The target is an AsnC family transcriptional regulator from an Acidobacteriota bacterium.

Target sequence: MEQSLDAIAWWPLRFPEGGSMRAYVLVNVRPGKVREVVRAVSQMEGVRHADACWGVTDIFAYVETPDEKTLHELVIDKIQSLEGVDRTETHIVVE

Starting binder, a 71-residue minibinder and the first reference: WRRRLRRLRRRARGPEARRLVRLATRAAERHPEDEAVIDVLLSALENAVRAPDPANEANLRVARRVLEEFQ

Predicted complex (target, then binder):
């Protein structure tokens, strides 16, 4: 594993606390798309966990990003752009 | 969230779900300002109690993970 990637996770730093922004992104998807979407979300940078669940909320994703801009890009440009995503709700964890 | 927790306490079935609802109540009382985390926790527990099958482990797993955030 490259040192620079680990160092990014360690800044003062650190990112080792999972970056400066933590949030839960609750995702609703179209019928039949849950497996595809949860798999794609799980592979996105900044997503620590993604769980597909039965119920009103289809997917719970826990994300950590370096800043609010990166969080916004993850939600708007990546998660919401996946085929099958119906809506999202972002719940920022306040430290 | 008080109303949602009250409903969960009445509807939770099985020892794990009941335990998580009790822990969620305590966490919300200790940290009422963490509204976003409380909302996520309640959403997972509401899914779990509404599931037709006691094998709703994904929702309970999410609730356990969220409760760790209060730690």
């Amino acid at each position: 594993m490259e040192q620079s990637l680990d160092a990014i996770a360690w800044w003062p730093l650190r990112f080792p606390e999972g970056g400066s922004m933590r949030a839960y992104v609750l995702v609703n998807v179209r019928p039949g798309k849950v497996r595809e979407v949860v798999r794609a979300v799980s592979q996105m940078e900044g997503v620590r966990h993604a769980d597909a669940c039965w119920g009103v909320t289809d997917i719970f994703a826990y994300v950590e990003t370096p800043d609010e801009k990166t969080l916004h890009e993850l939600v708007i440009d990546k998660i919401q752009s996946l085929e099958g995503v119906d809506r999202t709700e972002t719940h920022i964890v306040v430290e | 969230w008080r109303r949602r927790l009250r409903r969960l306490r009445r509807r939770a079935r099985g020892p794990e779900a009941r335990r998580l609802v009790r822990l969620a109540t305590r966490a919300a009382e200790r940290h009422p300002e963490d509204e976003a985390v409380i909302d996520v926790l309640l959403s997972a527990l509401e899914n779990a109690v509404r599931a037709p099958d006691p094998a709703n482990e994904a929702n309970l797993r999410v609730a356990r993970r969220v409760l760790e955030e209060f730690q």

Everything below is computed, not measured: the complexes are models, and the binding effects are predictions scored from those modelled interfaces.

If N59I is introduced into the binder, binding to the target is predicted to weaken greatly. N59 sits on helix 4, where it packs against the target's C53 and its side chain hydrogen-bonds to the backbone of the target's W54. The modelled complex with I59 is too uncertain to assign it any contacts. Isoleucine cannot make that hydrogen bond, and it is also bulkier and greasier than asparagine. Either difference could be the cause, and this edit alone cannot separate them. The reference stays as it was.

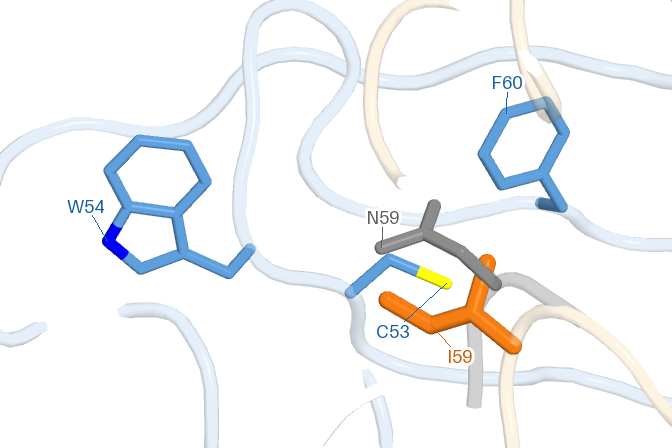
N59I on the binder, with the old side chain in gray, the new one in orange and the target's C53, W54 and F60 in blue. Here and below, any dashes link polar atoms that lie close in one sampled model; the text counts only contacts that most of the models share.

The predicted verdict on A51N is reduced binding. A51 lies in the loop between helices 3 and 4, resting against the target's W54, a large aromatic side chain. No reliable placement emerges for N51, so its new contacts are unknown. A plausible reading is that a polar amide suits the face of a tryptophan less well than a small nonpolar group does. N51 is not carried forward.

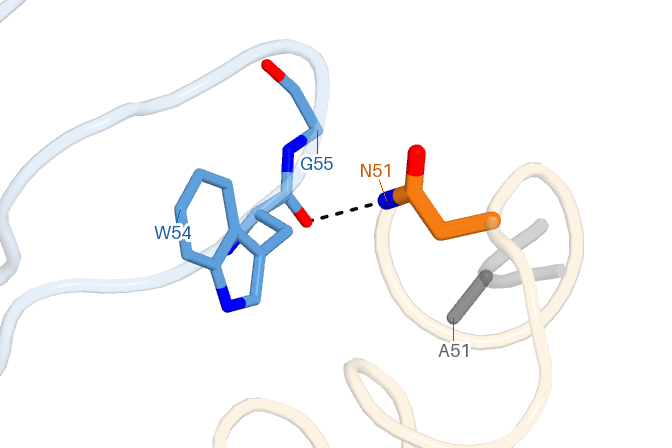
A51N in the binder's loop, shown with the target's W54 and G55.

The R65E + E69P variant is set against the running best, and its binding to the target is predicted to be far inferior. Both residues are on helix 4. In the reference, R65 packs on the target's H49 and forms a salt bridge with its D51, while E69 pairs with the target's R22 and hydrogen-bonds to its Y62. The model gives no trustworthy contacts for either replacement. R65E places a negative charge where the target already has one, and E69P removes a charge and puts a helix-disrupting proline in its place. Both probably hurt, but the pair was tested together, so the blame cannot be divided. The reference is unchanged.

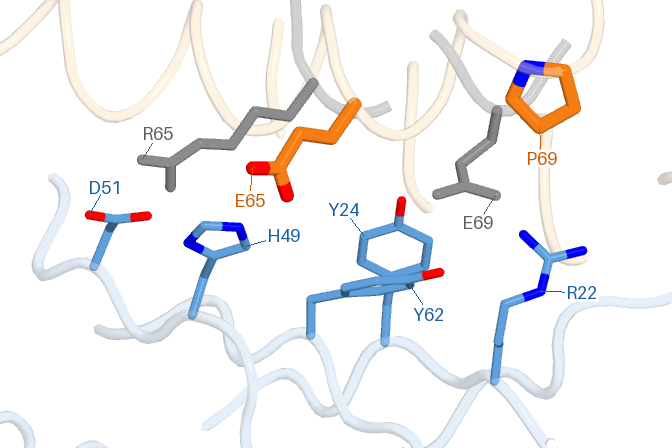
R65E and E69P on helix 4, with the target's R22, Y24, H49, D51 and Y62.

If A51P + E69L is introduced into the binder, binding to the target is expected to weaken. A51 is again the loop residue against the target's W54, and E69 again the partner of the target's R22 and Y62. Neither P51 nor L69 can be placed with confidence. Leucine carries no charge, so it cannot keep the salt bridge to R22, which may be part of the cost. How much A51P contributes stays open. Neither edit is kept.

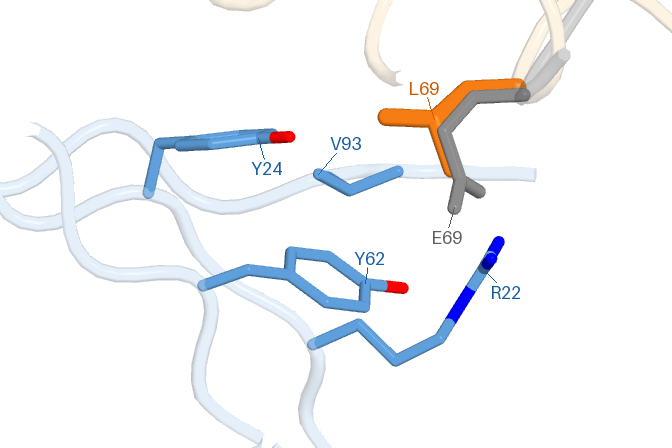
E69L on helix 4, with the target's R22, Y24, Y62 and V93.

The verdict on L23Q + D39S is improved binding, as predicted, and this variant becomes the reference. L23, on helix 2, has no steady contact with the target before or after the edit. D39, on helix 3, packs against the target's H91, and the shorter S39 only grazes it. Contact is therefore lost rather than gained, and the interface does not explain the gain. Nor can the credit be assigned to one edit of the two.

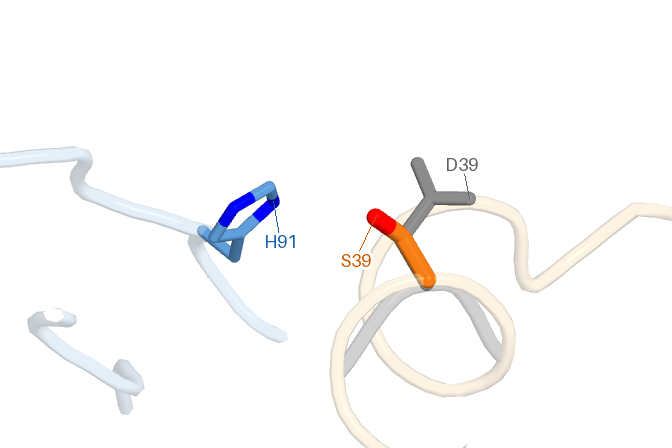
D39S on helix 3, beside the target's H91.

The S43N + E69Q variant is set against the new reference, and its binding to the target is predicted to be inferior. On helix 3, S43 packs on the target's F60; N43 keeps that contact and adds L26, though the binder's V40 gives up its own contact with L26. On helix 4, E69 has a salt bridge with the target's R22, packs on Y24 and Y62, and hydrogen-bonds to Y62. Q69 still packs on Y62 and hydrogen-bonds to Y24, but the salt bridge is gone. Losing that charge pair is the likelier cost, though S43N may share in it. The reference stands.

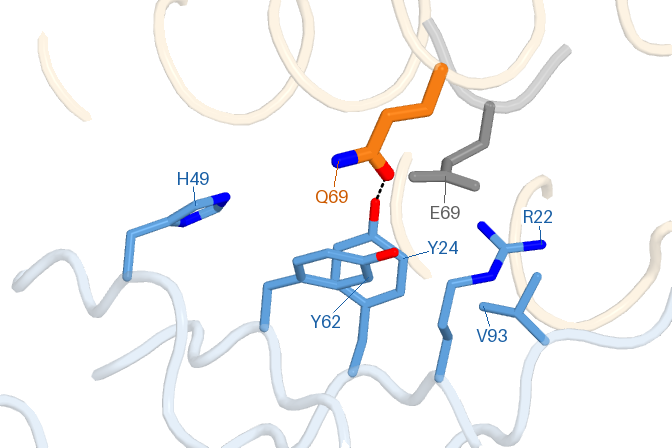
E69Q on helix 4, with the target's R22, Y24, H49, Y62 and V93.

If A36I is introduced into the binder, binding to the target is predicted to weaken greatly. A36 is near the start of helix 3, where its small side chain packs on the target's H91. With I36 the modelled interface is no longer dependable, so no new contacts can be described. The likely problem is size: isoleucine is much larger than alanine, and this spot may lack room for it. Alanine remains.

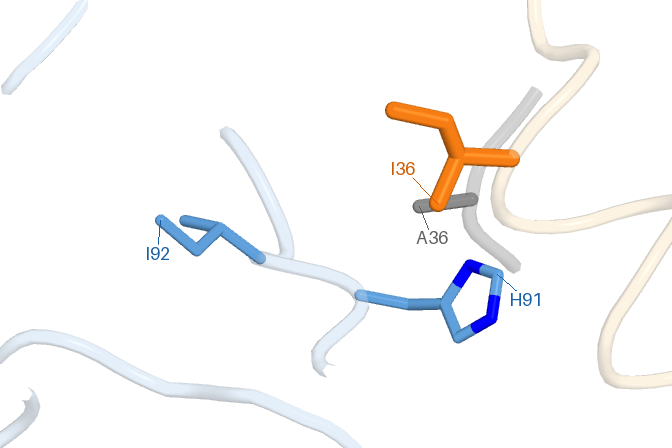
A36I on helix 3, with the target's H91 and I92.

The predicted verdict on A44V + E69P is greatly reduced binding. A44, on helix 3, packs on the target's F60, while E69 makes the salt bridge to R22 and the contacts with Y24 and Y62 described above. Neither V44 nor P69 has a dependable modelled position. Proline removes the charge that faces R22 and fits poorly within a helix, so E69P is a reasonable suspect. The effect of A44V cannot be judged separately. Both edits are dropped.

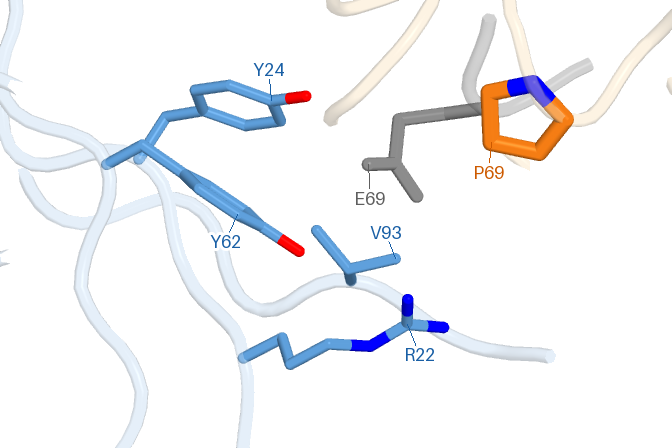
E69P on helix 4, with the target's R22, Y24, Y62 and V93.

The N59A variant is set against the running best, and its binding to the target is predicted to be superior, so A59 joins the reference. The side chain's hydrogen bond to the backbone of the target's W54 disappears, while packing on C53 remains. Elsewhere, the binder's N47 gains packing on the target's F60 and R50 gains packing on V56, while E69 no longer packs on Y62. Set beside N59I, which also lacks the hydrogen bond, this suggests that the bond is dispensable and that a small side chain suits the position better than a bulky one.

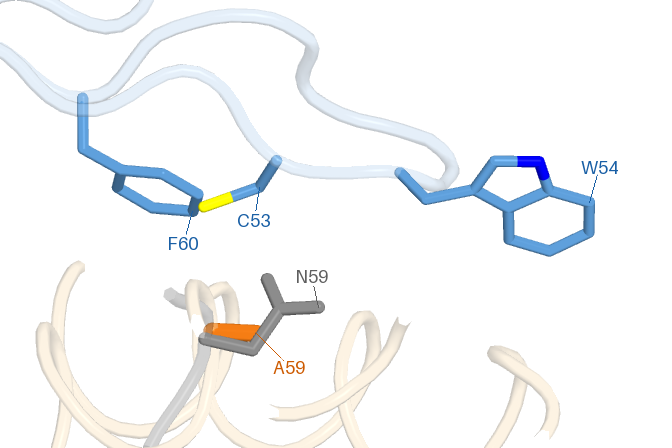
N59A on helix 4, with the target's C53, W54 and F60.

If D34S + N47S + E69I is introduced into the binder, binding to the target is expected to weaken. D34, in the loop before helix 3, only brushes the target's V94, and S34 has no steady contact. N47, on helix 3, matters more: its side chain hydrogen-bonds to the backbone of the target's W54, V56 and T57, and it packs on G55 and F60. S47 only skims these residues. I69 loses the salt bridge to R22 and the hydrogen bond to Y62, packing on V93 instead. Serine's shorter reach and isoleucine's lack of charge are both likely costs, but their shares are unknown. All three edits are set aside.

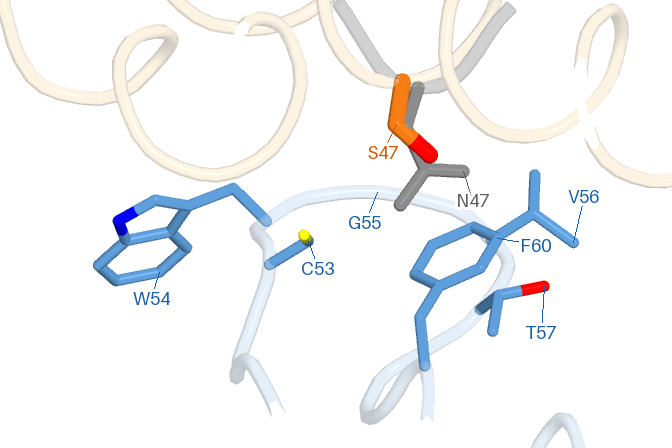
N47S on helix 3, with the target's C53, W54, G55, V56, T57 and F60.

The predicted verdict on A51L + A58V + V62I is reduced binding. Each edit enlarges a nonpolar side chain, and each new residue keeps its old contacts: L51 on the target's W54, V58 on C53, and I62 on D51 and F60, with C53 added. The surroundings change too. The binder's N47 swaps packing on F60 for packing on C53, R65 gains a hydrogen bond to H49, P52 loses W54 and A59 loses C53. The extra bulk may be disturbing neighbors that already fit well, though no single edit can be blamed. The reference is retained.

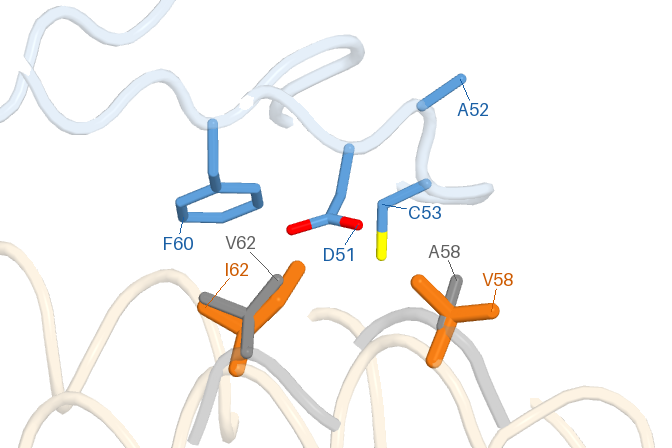
A58V and V62I on helix 4, with the target's D51, A52, C53 and F60.

The R50W + A51I + A55S variant is set against the running best, and its binding to the target is predicted to be inferior. W50, at the end of helix 3, keeps R50's packing on the target's V56 and adds G55. Around the target's W54, however, contact thins out: I51 hardly meets it, S55 at the start of helix 4 has no steady contact where A55 packed, and the unedited P52 lets go as well. Weaker cover of this tryptophan is a likely reason, but the three edits cannot be separated. None is carried forward.

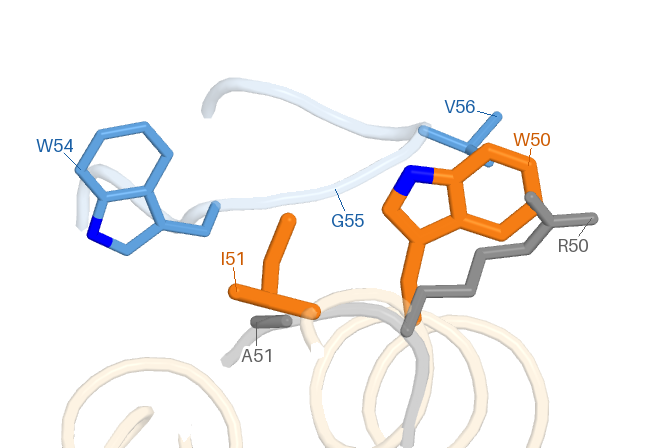
R50W and A51I, with the target's W54, G55 and V56.

If R65W is introduced into the binder, binding to the target is predicted to weaken. W65 touches far more of the target than R65 does, packing on Y24, H49, F60, A61 and Y62, and it hydrogen-bonds to D51. The binder's E69 also regains packing on Y62. What goes is the salt bridge to D51, because tryptophan has no positive charge. That loss probably outweighs the wider contact. R65 stays.

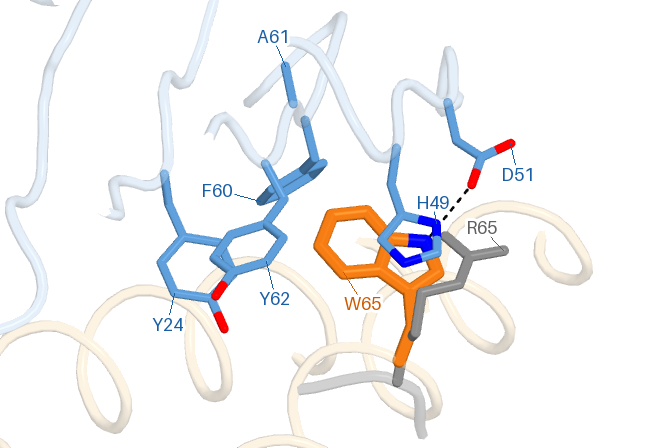
R65W on helix 4, with the target's Y24, H49, D51, F60, A61 and Y62.

The predicted verdict on N47Y is greatly reduced binding. In the reference, N47's side chain makes hydrogen bonds to the backbone of the target's W54, V56 and T57 and packs on G55 and F60. The model offers no reliable contacts for Y47. Tyrosine is much larger than asparagine and lacks its amide, so it probably cannot take over this compact set of bonds. Asparagine is kept.

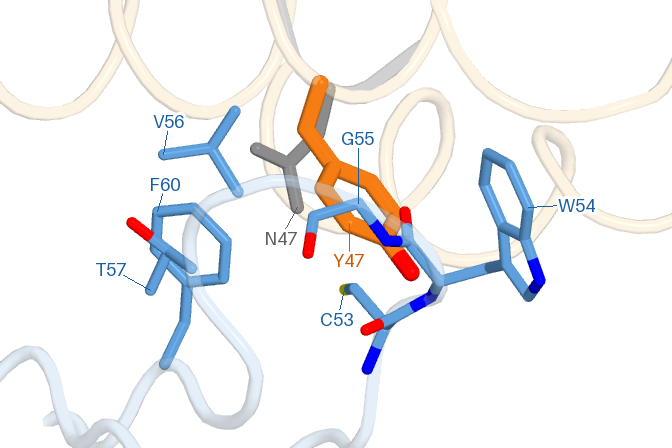
N47Y on helix 3, with the target's C53, W54, G55, V56, T57 and F60.

The A36G variant is set against the running best, and its binding to the target is predicted to be far superior. G36 enters the reference. Without a side chain, it only lightly touches the target's H91, where A36 packed, while the binder's E69 gains packing on Y24. Together with the poor prediction for A36I, this suggests that closeness to H91 favors the smallest residue, though the contacts hardly account for so large a gain.

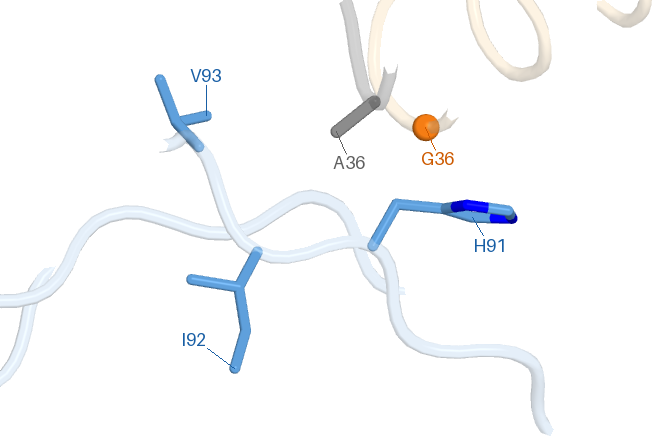
A36G on helix 3, with the target's H91, I92 and V93.

If W1M + A51M + A55E is introduced into the binder, binding to the target is predicted to improve, and all three edits join the reference. Residue 1 has no steady contact with the target either way. M51 and E55 both pack on the target's W54, as the two alanines did, while N47 loses packing on F60 and P52 loses W54. Methionine's long, flexible, nonpolar side chain is a sensible match for tryptophan, but the listed contacts do not explain the gain, and the edits were not tested apart.

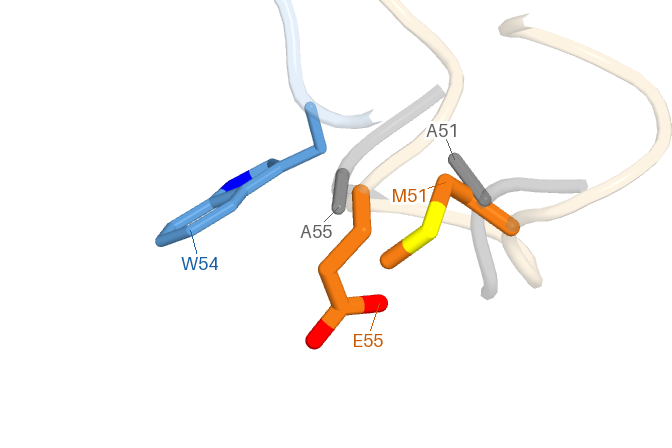
A51M and A55E, with the target's W54.

That last variant is the best design overall, predicted to bind far better than the starting one. It carries W1M, L23Q, A36G, D39S, A51M, A55E and N59A.

Final binder: MRRRLRRLRRRARGPEARRLVRQATRAAERHPEDEGVISVLLSALENAVRMPDPENEAALRVARRVLEEFQ

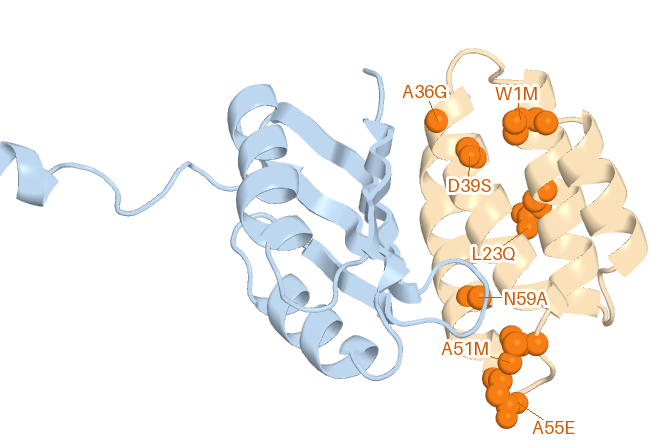
The whole final complex, with the target in pale blue, the binder in pale orange and the side chains that differ from the start as orange spheres.

What this target wants, as far as the predictions show, is a binder that matches its charges and stays slim where the two surfaces meet closely. On helix 4, the predictions favor a positive residue at 65 to pair with the target's D51, joined there by R61, and a negative one at 69 to pair with R22. Every replacement of E69 fared worse, though always alongside another edit. On helix 3, N47 should stay, since its side chain holds the backbone of W54, V56 and T57; tyrosine is predicted to be very costly there, and serine did poorly in company.

Small residues are favored at 36, where glycine beats alanine and isoleucine fails, and at 59, where alanine beats asparagine and isoleucine fails again. In the final model, G36 also makes a hydrogen bond to H91 through its own backbone. V40, S43, A44 and V62 cover the target's F60, and the larger or more polar replacements tried at the last three brought no predicted gain, always in combination. Around W54, methionine at 51 and glutamate at 55 are the favored pair, though their separate worth is unknown, while asparagine at 51 is best avoided. More contact is not a goal in itself: R65W touches more of the target and is still predicted to bind less well.